Student: The target is the bacterial DNA mismatch repair protein MutS, possibly just one domain: MTNPVEIPIDGILDLHTFKPSEVPALVKDYLELCHERGIIQVRIIHGKGKGVLRATVRNILGTHPLVAGYHDAPDSSGWGATIVHLRNPKKPSPQPGVRNTV

The starting binder is a nanobody, numbered sequentially like the target: QVQLVETGGGLVQPGGSLRLSCTASGFTVSEKTMNWVRQAPGKGLEWLSGIFGGDGTTYYADSVKGRFTISRDNAKNTLYLQMNSLQPDDTAVYFCARSLGLGVPGPRGYWGQGTQVTVSS

The predicted pose of the binder on its target:
Amino acid sequence: MTNPVEIPIDGILDLHTFKPSEVPALVKDYLELCHERGIIQVRIIHGKGKGVLRATVRNILGTHPLVAGYHDAPDSSGWGATIVHLRNPKKPSPQPGVRNTV
Amino acid sequence: QVQLVETGGGLVQPGGSLRLSCTASGFTVSEKTMNWVRQAPGKGLEWLSGIFGGDGTTYYADSVKGRFTISRDNAKNTLYLQMNSLQPDDTAVYFCARSLGLGVPGPRGYWGQGTQVTVSS
Repeated sequence: MTNPVEIPIDGILDLHTFKPSEVPALVKDYLELCHERGIIQVRIIHGKGKGVLRATVRNILGTHPLVAGYHDAPDSSGWGATIVHLRNPKKPSPQPGVRNTV
Repeated sequence: QVQLVETGGGLVQPGGSLRLSCTASGFTVSEKTMNWVRQAPGKGLEWLSGIFGGDGTTYYADSVKGRFTISRDNAKNTLYLQMNSLQPDDTAVYFCARSLGLGVPGPRGYWGQGTQVTVSS
């Protein structure tokens, strides 16, 4: 394999160069990294093809704890990209025990 | 907090073998893409190998394919690099790194401190 190029964490994840078996962990990790950086709107580009990558992505999004919602891209990409809305990265209140300790 | 600690470096003769370990804390190794990267004296960073989170698909740079093997032990939260047929030009500081996808993360990525490997007769 030639030297891989670093994937920027800028809110856009293009899946075209990855194998389907690589996609689940990659998407989960990307969402976590975006969330940590306060990026709460993420575009995942999976293409229109036979819809295999789209379905894989949607299955992950449906169960991911950081995901507040998702939908097809509203622009020319359409169902070739999915827009993901992450939960607010607001840090939880002080540790439950400290905050609520009697 | 994320920490990566490499161990297992040292002095080895040409043709020898060495296994590097990278113990992680603050995250689960099997859920993230992990890489081995090296820096030879006076040279830039060279990506060697990576393993994807989840099913653990592995990839190798052409320079080490067939000689090096990346693996992980999920129970120990540890990444490994088995290095065989070592030659003097494998002399470098070896790092483990967590990244998004395969590759050399930038300076703000998650890096270990590195472990020195010296191949010399």

Where do they meet?

Tutor: The structures and binding effects here are all computed, not observed. The binder's Leu100, in CDR3, rests against target Ile7, Ile9, Leu26, Asp29, Tyr30 and Leu33. Binder Trp47 and Leu102 cover target Met1 and Pro4, while binder Tyr60 and Asp62 hydrogen-bond to that methionine's backbone. CDR2 meets target Phe18, Ser21 and Glu22, and Lys32 in CDR1 forms salt bridges with target Asp29 and Glu32.

Student: The first candidate changes proline 107 to glycine in CDR3, where the proline has no lasting target contact. Is it predicted to bind better?

Tutor: No, worse than the start, and without a reliable pose. Proline restricts the backbone and glycine frees it, so the loop may lose a useful shape.

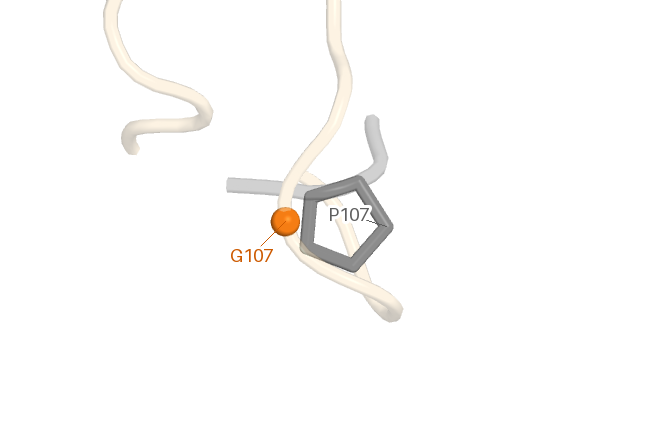
Proline 107 (gray) to glycine (orange), laid onto the earlier pose, with no target residue (otherwise blue) near enough to draw. The close-ups each come from a single predicted structure, whose polar contacts are dashed; a bond that most other predictions lack is treated as absent in the text.

Student: Phenylalanine 52, in CDR2, lies against target Phe18 and Glu22. Is mutating it to tyrosine enhancing, neutral or detrimental?

Tutor: Detrimental to predicted affinity. The candidate cannot be placed confidently, perhaps because the added hydroxyl is hard to accommodate there.

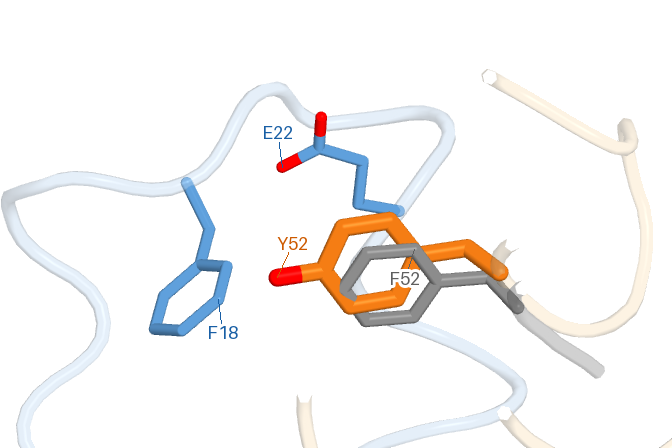
Phenylalanine 52 to tyrosine, beside target Phe18 and Glu22.

Student: Leucine 102 to glutamate changes the CDR3 residue covering target Met1 and Pro4. Which should bind more strongly, this candidate or the start?

Tutor: The start is predicted stronger. No clear pose emerges with glutamate, whose charge probably suits these nonpolar neighbors poorly.

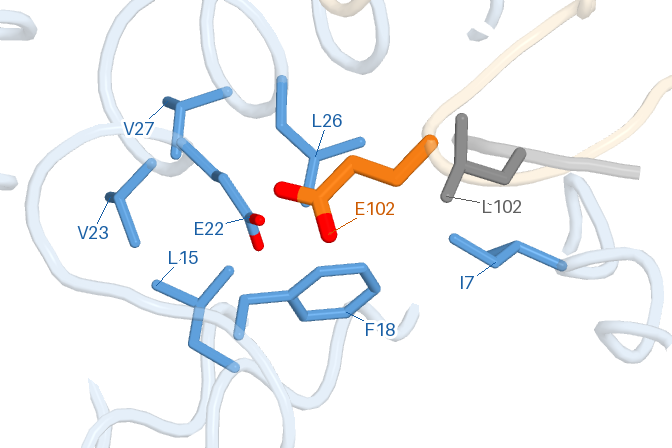
Leucine 102 to glutamate, laid onto the earlier pose near target Ile7, Phe18, Glu22 and Leu26.

Student: Tyrosine 59, in CDR2, touches target Met1 and Glu22 and hydrogen-bonds to the latter. Is methionine there predicted to be better?

Tutor: No, worse, with an uncertain pose. Methionine offers neither the ring nor the hydroxyl, and either could matter.

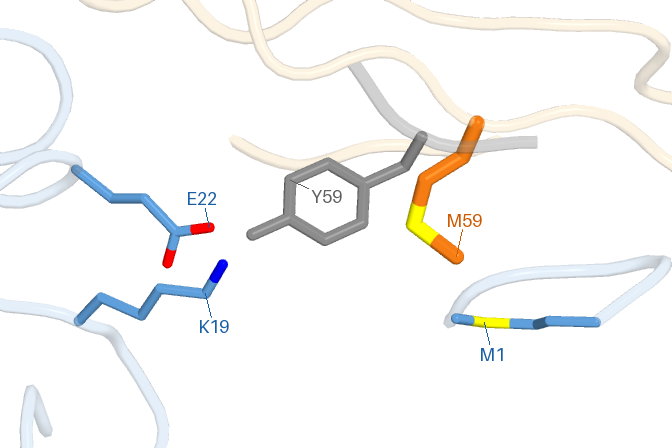
Tyrosine 59 to methionine, with target Met1, Lys19 and Glu22.

Student: Threonine 57, in CDR2, only grazes target Ser21 and Glu22. How would you classify its mutation to serine?

Tutor: Strongly enhancing in the prediction, making this the best design so far. Serine brushes target Lys19 and Glu22. Binder Lys32 now presses against target Asp29, and binder Asp55 against target Glu22, despite the latter pair's like charges. Losing a methyl may let the loop settle, though the contacts hardly explain so large a gain.

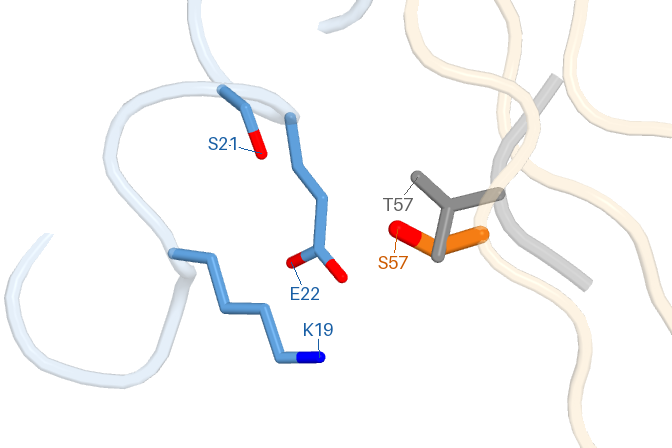
Threonine 57 to serine, with target Lys19, Ser21 and Glu22.

Student: Keeping Ser57, take arginine 108 to serine. This CDR3 arginine sits near target Arg37, also positive. Which version ranks higher?

Tutor: The best design so far is predicted to bind more strongly. Serine makes only faint contact with target Arg37. Removing a like charge would ordinarily help, so the contacts leave this unexplained.

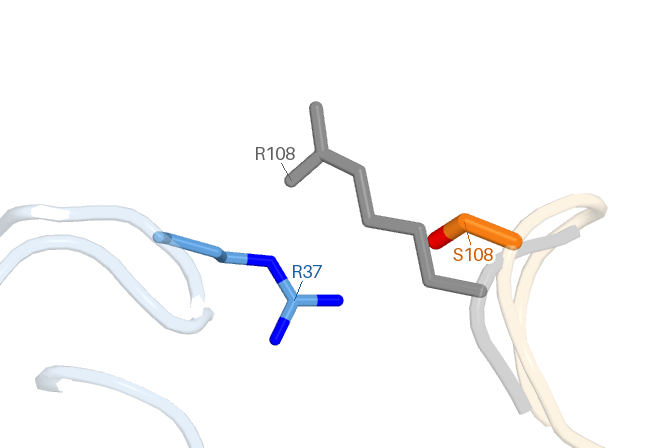
Arginine 108 to serine, near target Arg37.

Student: Proline 107 still has no stable target contact. With Ser57 present, is proline 107 to glycine predicted to be better?

Tutor: No, far worse, and again the pose is unreliable. A loss in both backgrounds suggests that this proline supports CDR3's shape.

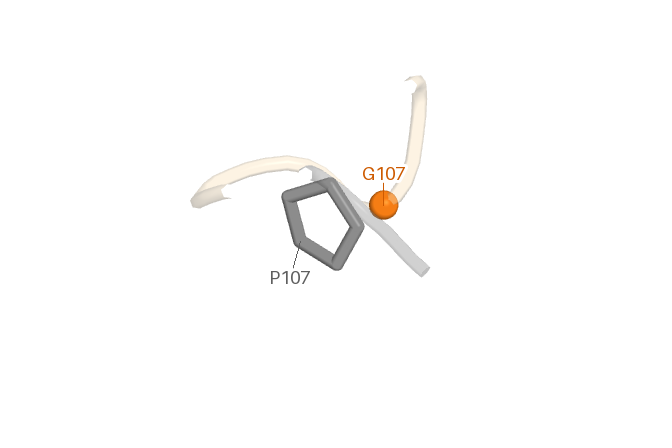
Proline 107 to glycine, laid onto the earlier pose, with no target residue close enough to show.

Student: Aspartate 55, in CDR2, hydrogen-bonds to target Ser21 and lies against both it and the negative Glu22. What is the effect of aspartate 55 to glycine?

Tutor: Enhancing, by the prediction, so it carries forward. Glycine only skims target Ser21, but binder Ser57 gains a hydrogen bond to target Glu22. Relief from charge repulsion plausibly outweighs the lost contacts.

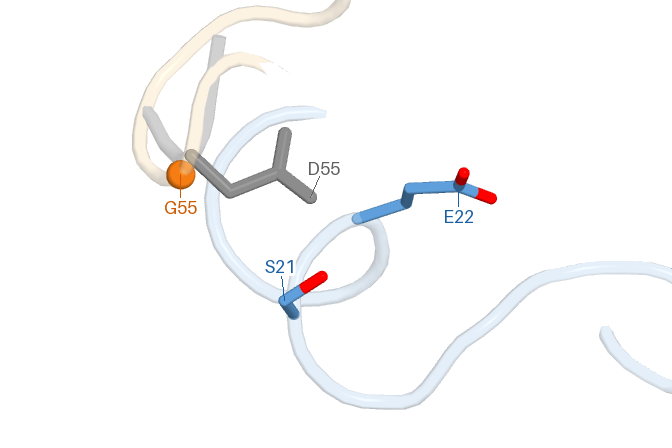
Aspartate 55 to glycine, beside target Ser21 and Glu22.

Student: Glycine 101, in CDR3, lightly touches target Ile7 and Leu26. How does glycine 101 to lysine rank against the best design so far?

Tutor: The glycine version is predicted to bind far more strongly. Lysine yields no convincing pose; a long, charged side chain probably fits badly beside these hydrophobic residues.

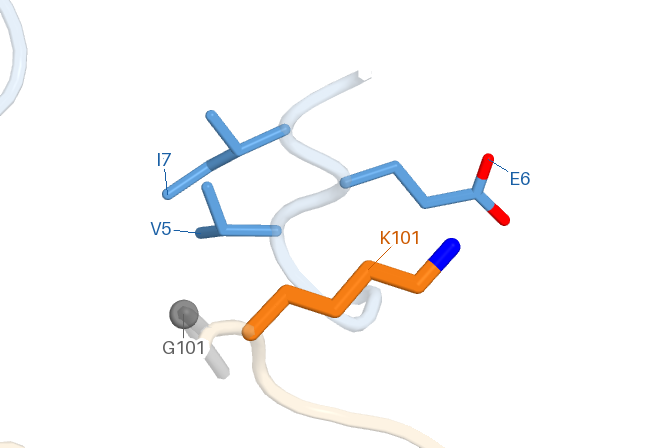
Glycine 101 to lysine, with target Val5, Glu6 and Ile7.

Student: Glycine 55 to alanine adds a methyl where the binder just skims target Ser21. Is that predicted to bind better?

Tutor: Yes, and it becomes the best design so far. Alanine's own contact remains faint, but binder Ser99 now meets target Glu6, and binder Leu100 gains backbone hydrogen bonds with target Glu6 and Ile7. Alanine may steady CDR2 without restoring the charge, though the link to CDR3 is unclear.

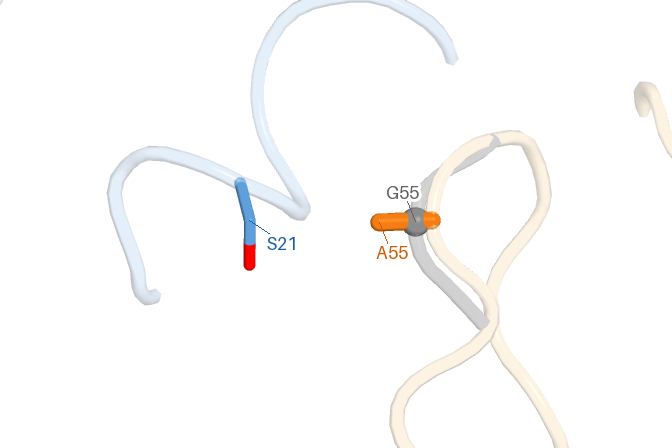
Glycine 55 to alanine, beside target Ser21.

Student: With Ala55 and Ser57 in place, how would you classify phenylalanine 52 to serine, replacing the ring against target Phe18 and Glu22?

Tutor: Strongly detrimental to computed affinity. Serine keeps contact with target Glu22 but not Phe18. Binder Tyr59 reaches target Lys19, yet binder Ser57 loses its hold on target Glu22, and binder Ser99 leaves target Glu6. Since tyrosine also fares worse, this spot seems to favor a purely nonpolar ring.

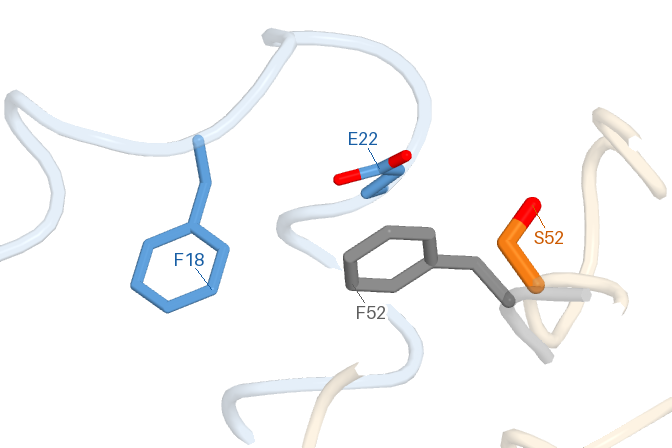
Phenylalanine 52 to serine, with target Phe18 and Glu22.

Student: Glycine 106, in CDR3, now grazes target Glu6. Which ranks higher, glycine 106 to phenylalanine or the best design so far?

Tutor: The best design so far, by a wide predicted margin. Phe106 makes a backbone hydrogen bond to target Glu6, but binder Ser99 loses that residue, and binder Tyr59 and Tyr60 lose contacts with target Met1. The ring may displace the target's N-terminal stretch.

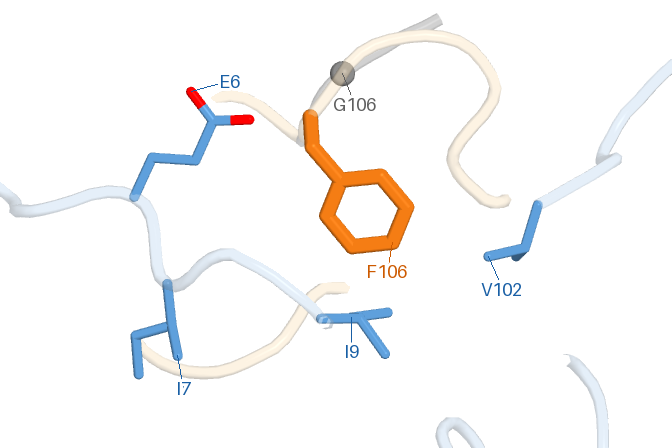
Glycine 106 to phenylalanine, with the old binder laid onto the new pose near target Glu6, Ile7, Ile9 and Val102.

Student: Is glycine 101 to phenylalanine predicted to be better, given the glycine's light contact with target Ile7 and Leu26?

Tutor: No, far worse, with no dependable placement. Charged and nonpolar replacements both lose, suggesting limited room or a backbone shape that needs glycine.

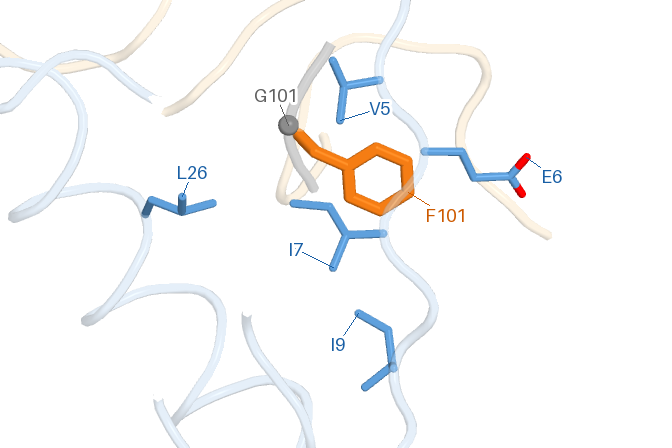
Glycine 101 to phenylalanine, among target Val5, Glu6, Ile7, Ile9 and Leu26.

Student: Glycine 53, in CDR2, just reaches target Ala25. Is glycine 53 to tyrosine enhancing, neutral or detrimental?

Tutor: Predicted to be very detrimental. The pose is uncertain, and the ring would probably crowd the target's helix.

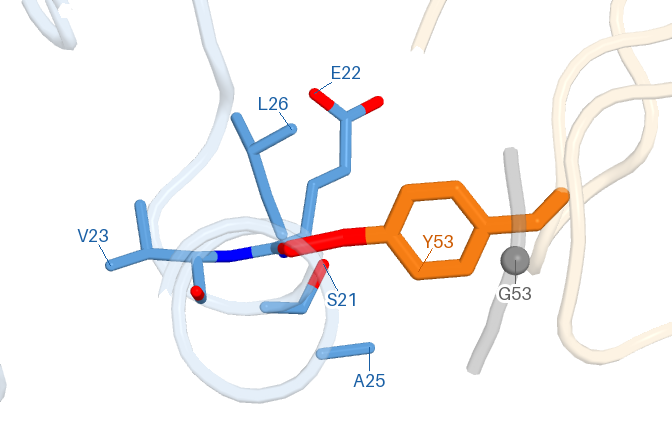
Glycine 53 to tyrosine, near target Ser21, Glu22, Ala25 and Leu26.

Student: Arginine 98, in CDR3, forms a salt bridge with target Asp29. How does arginine 98 to asparagine rank?

Tutor: The arginine version is expected to bind much more strongly. Asparagine scarcely reaches target Asp29, and the pose shifts. Binder Ser57 loses packing against target Glu22, while binder Ser99 and Leu100 lose contacts with target Glu6. The salt bridge likely helps position the binder.

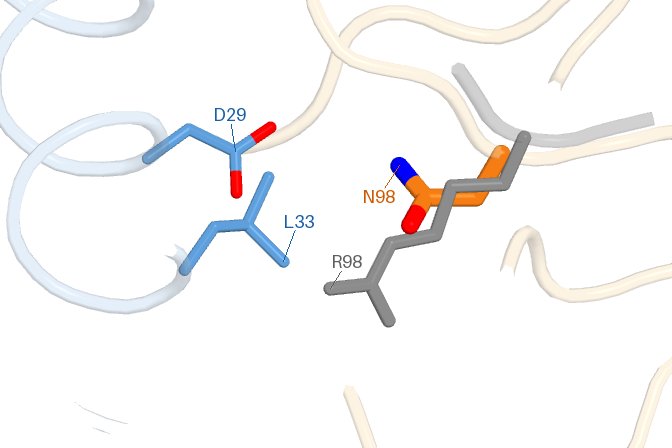
Arginine 98 to asparagine, with target Asp29 and Leu33.

Student: Tyrosine 59 to glycine removes the side chain that touches target Met1 and bonds to target Glu22. Is it predicted to be better?

Tutor: No, far worse. Only a faint touch on target Met1 remains there, and binder Ser99 and Leu100 lose contacts along target Glu6 and Ile7. Together with methionine's result, this suggests that tyrosine's combination of packing and hydrogen bonding matters.

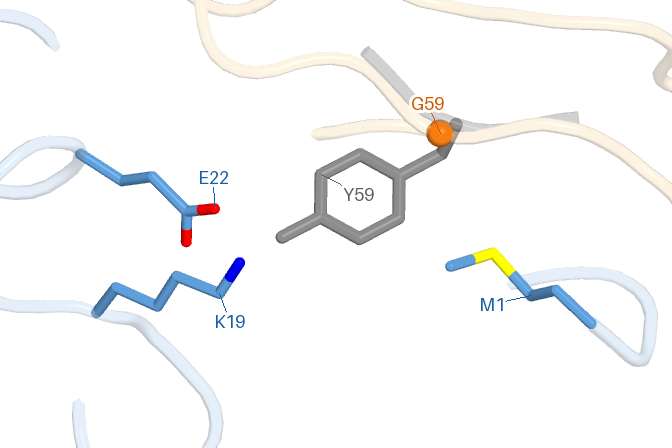
Tyrosine 59 to glycine, with target Met1, Lys19 and Glu22.

Student: How would you classify arginine 98 to glutamine, at the salt bridge with target Asp29?

Tutor: Detrimental to predicted binding. Glutamine holds no consistent target contact, and those same contacts along target Glu6 and Ile7 disappear. Neither amide matches arginine, probably for lack of charge and reach.

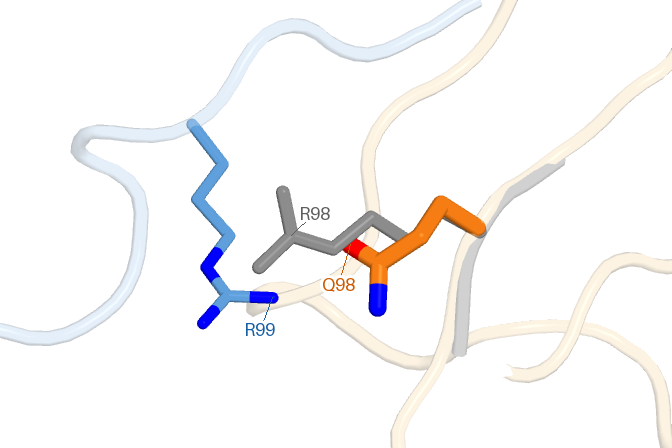
Arginine 98 to glutamine, with the old binder laid onto the new pose near target Arg99.

Student: Leucine 102 still covers target Met1 and Pro4. How does leucine 102 to glutamate rank in this background?

Tutor: The best design so far is predicted to be far stronger. The candidate adopts a different pose, where glutamate finds no steady partner. Again, a nonpolar side chain seems preferred.

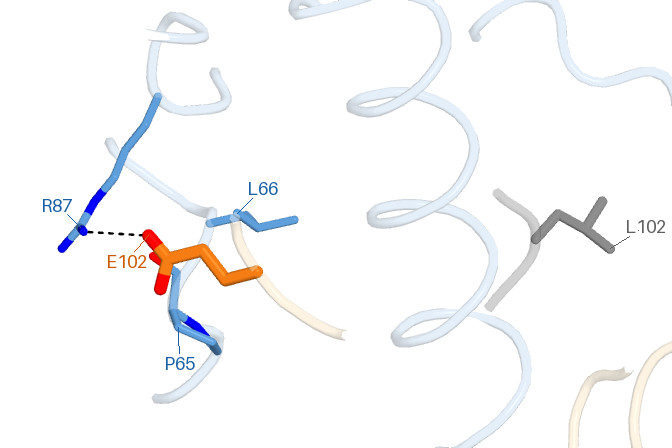
Leucine 102 to glutamate, with the old binder laid onto the new pose near target Pro65, Leu66 and Arg87.

Student: Which design is best overall?

Tutor: The one carrying threonine 57 to serine and aspartate 55 to alanine, by way of glycine: QVQLVETGGGLVQPGGSLRLSCTASGFTVSEKTMNWVRQAPGKGLEWLSGIFGGAGSTYYADSVKGRFTISRDNAKNTLYLQMNSLQPDDTAVYFCARSLGLGVPGPRGYWGQGTQVTVSS

It is predicted to bind far better than the start, with moderate confidence in its modelled interface.

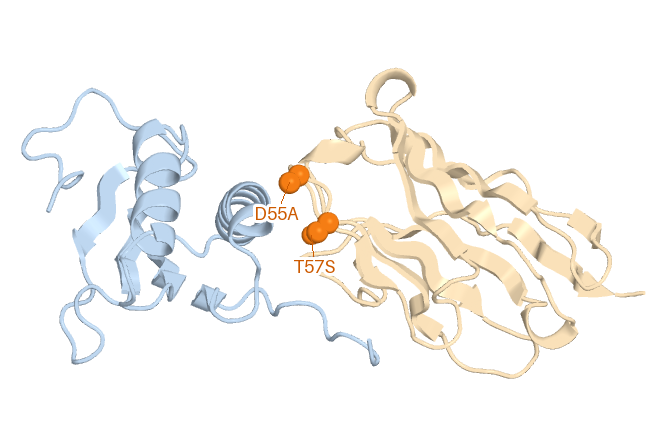
The final complex, with the target pale blue, the binder pale orange, and binder Ala55 and Ser57 as orange spheres.

Student: What does this target want from a binder?

Tutor: The predictions favor nonpolar side chains on its hydrophobic patches: binder Leu100 around target Ile7 and Leu26, Trp47 and Leu102 on target Met1 and Pro4, and Phe52 on target Phe18. They pair positive Lys32 and Arg98 with the target's acidic helix around Asp29. Hydroxyl-bearing Ser57 and Tyr59 bond to target Glu22, while binder Tyr60 and Asp62 hold the backbone of target Met1. Support for binder positions 32, 47, 60, 62 and 100 comes from modelled contacts alone.

They also favor small, uncharged residues at binder positions 55 and 57, glycine at 53, 101 and 106, and keeping Pro107 and Arg108, whose value the contacts do not explain. They argue against negative charge at 55 or 102, bulk in place of those glycines, removing the charge at 98, and replacing the aromatic residues at 52 and 59.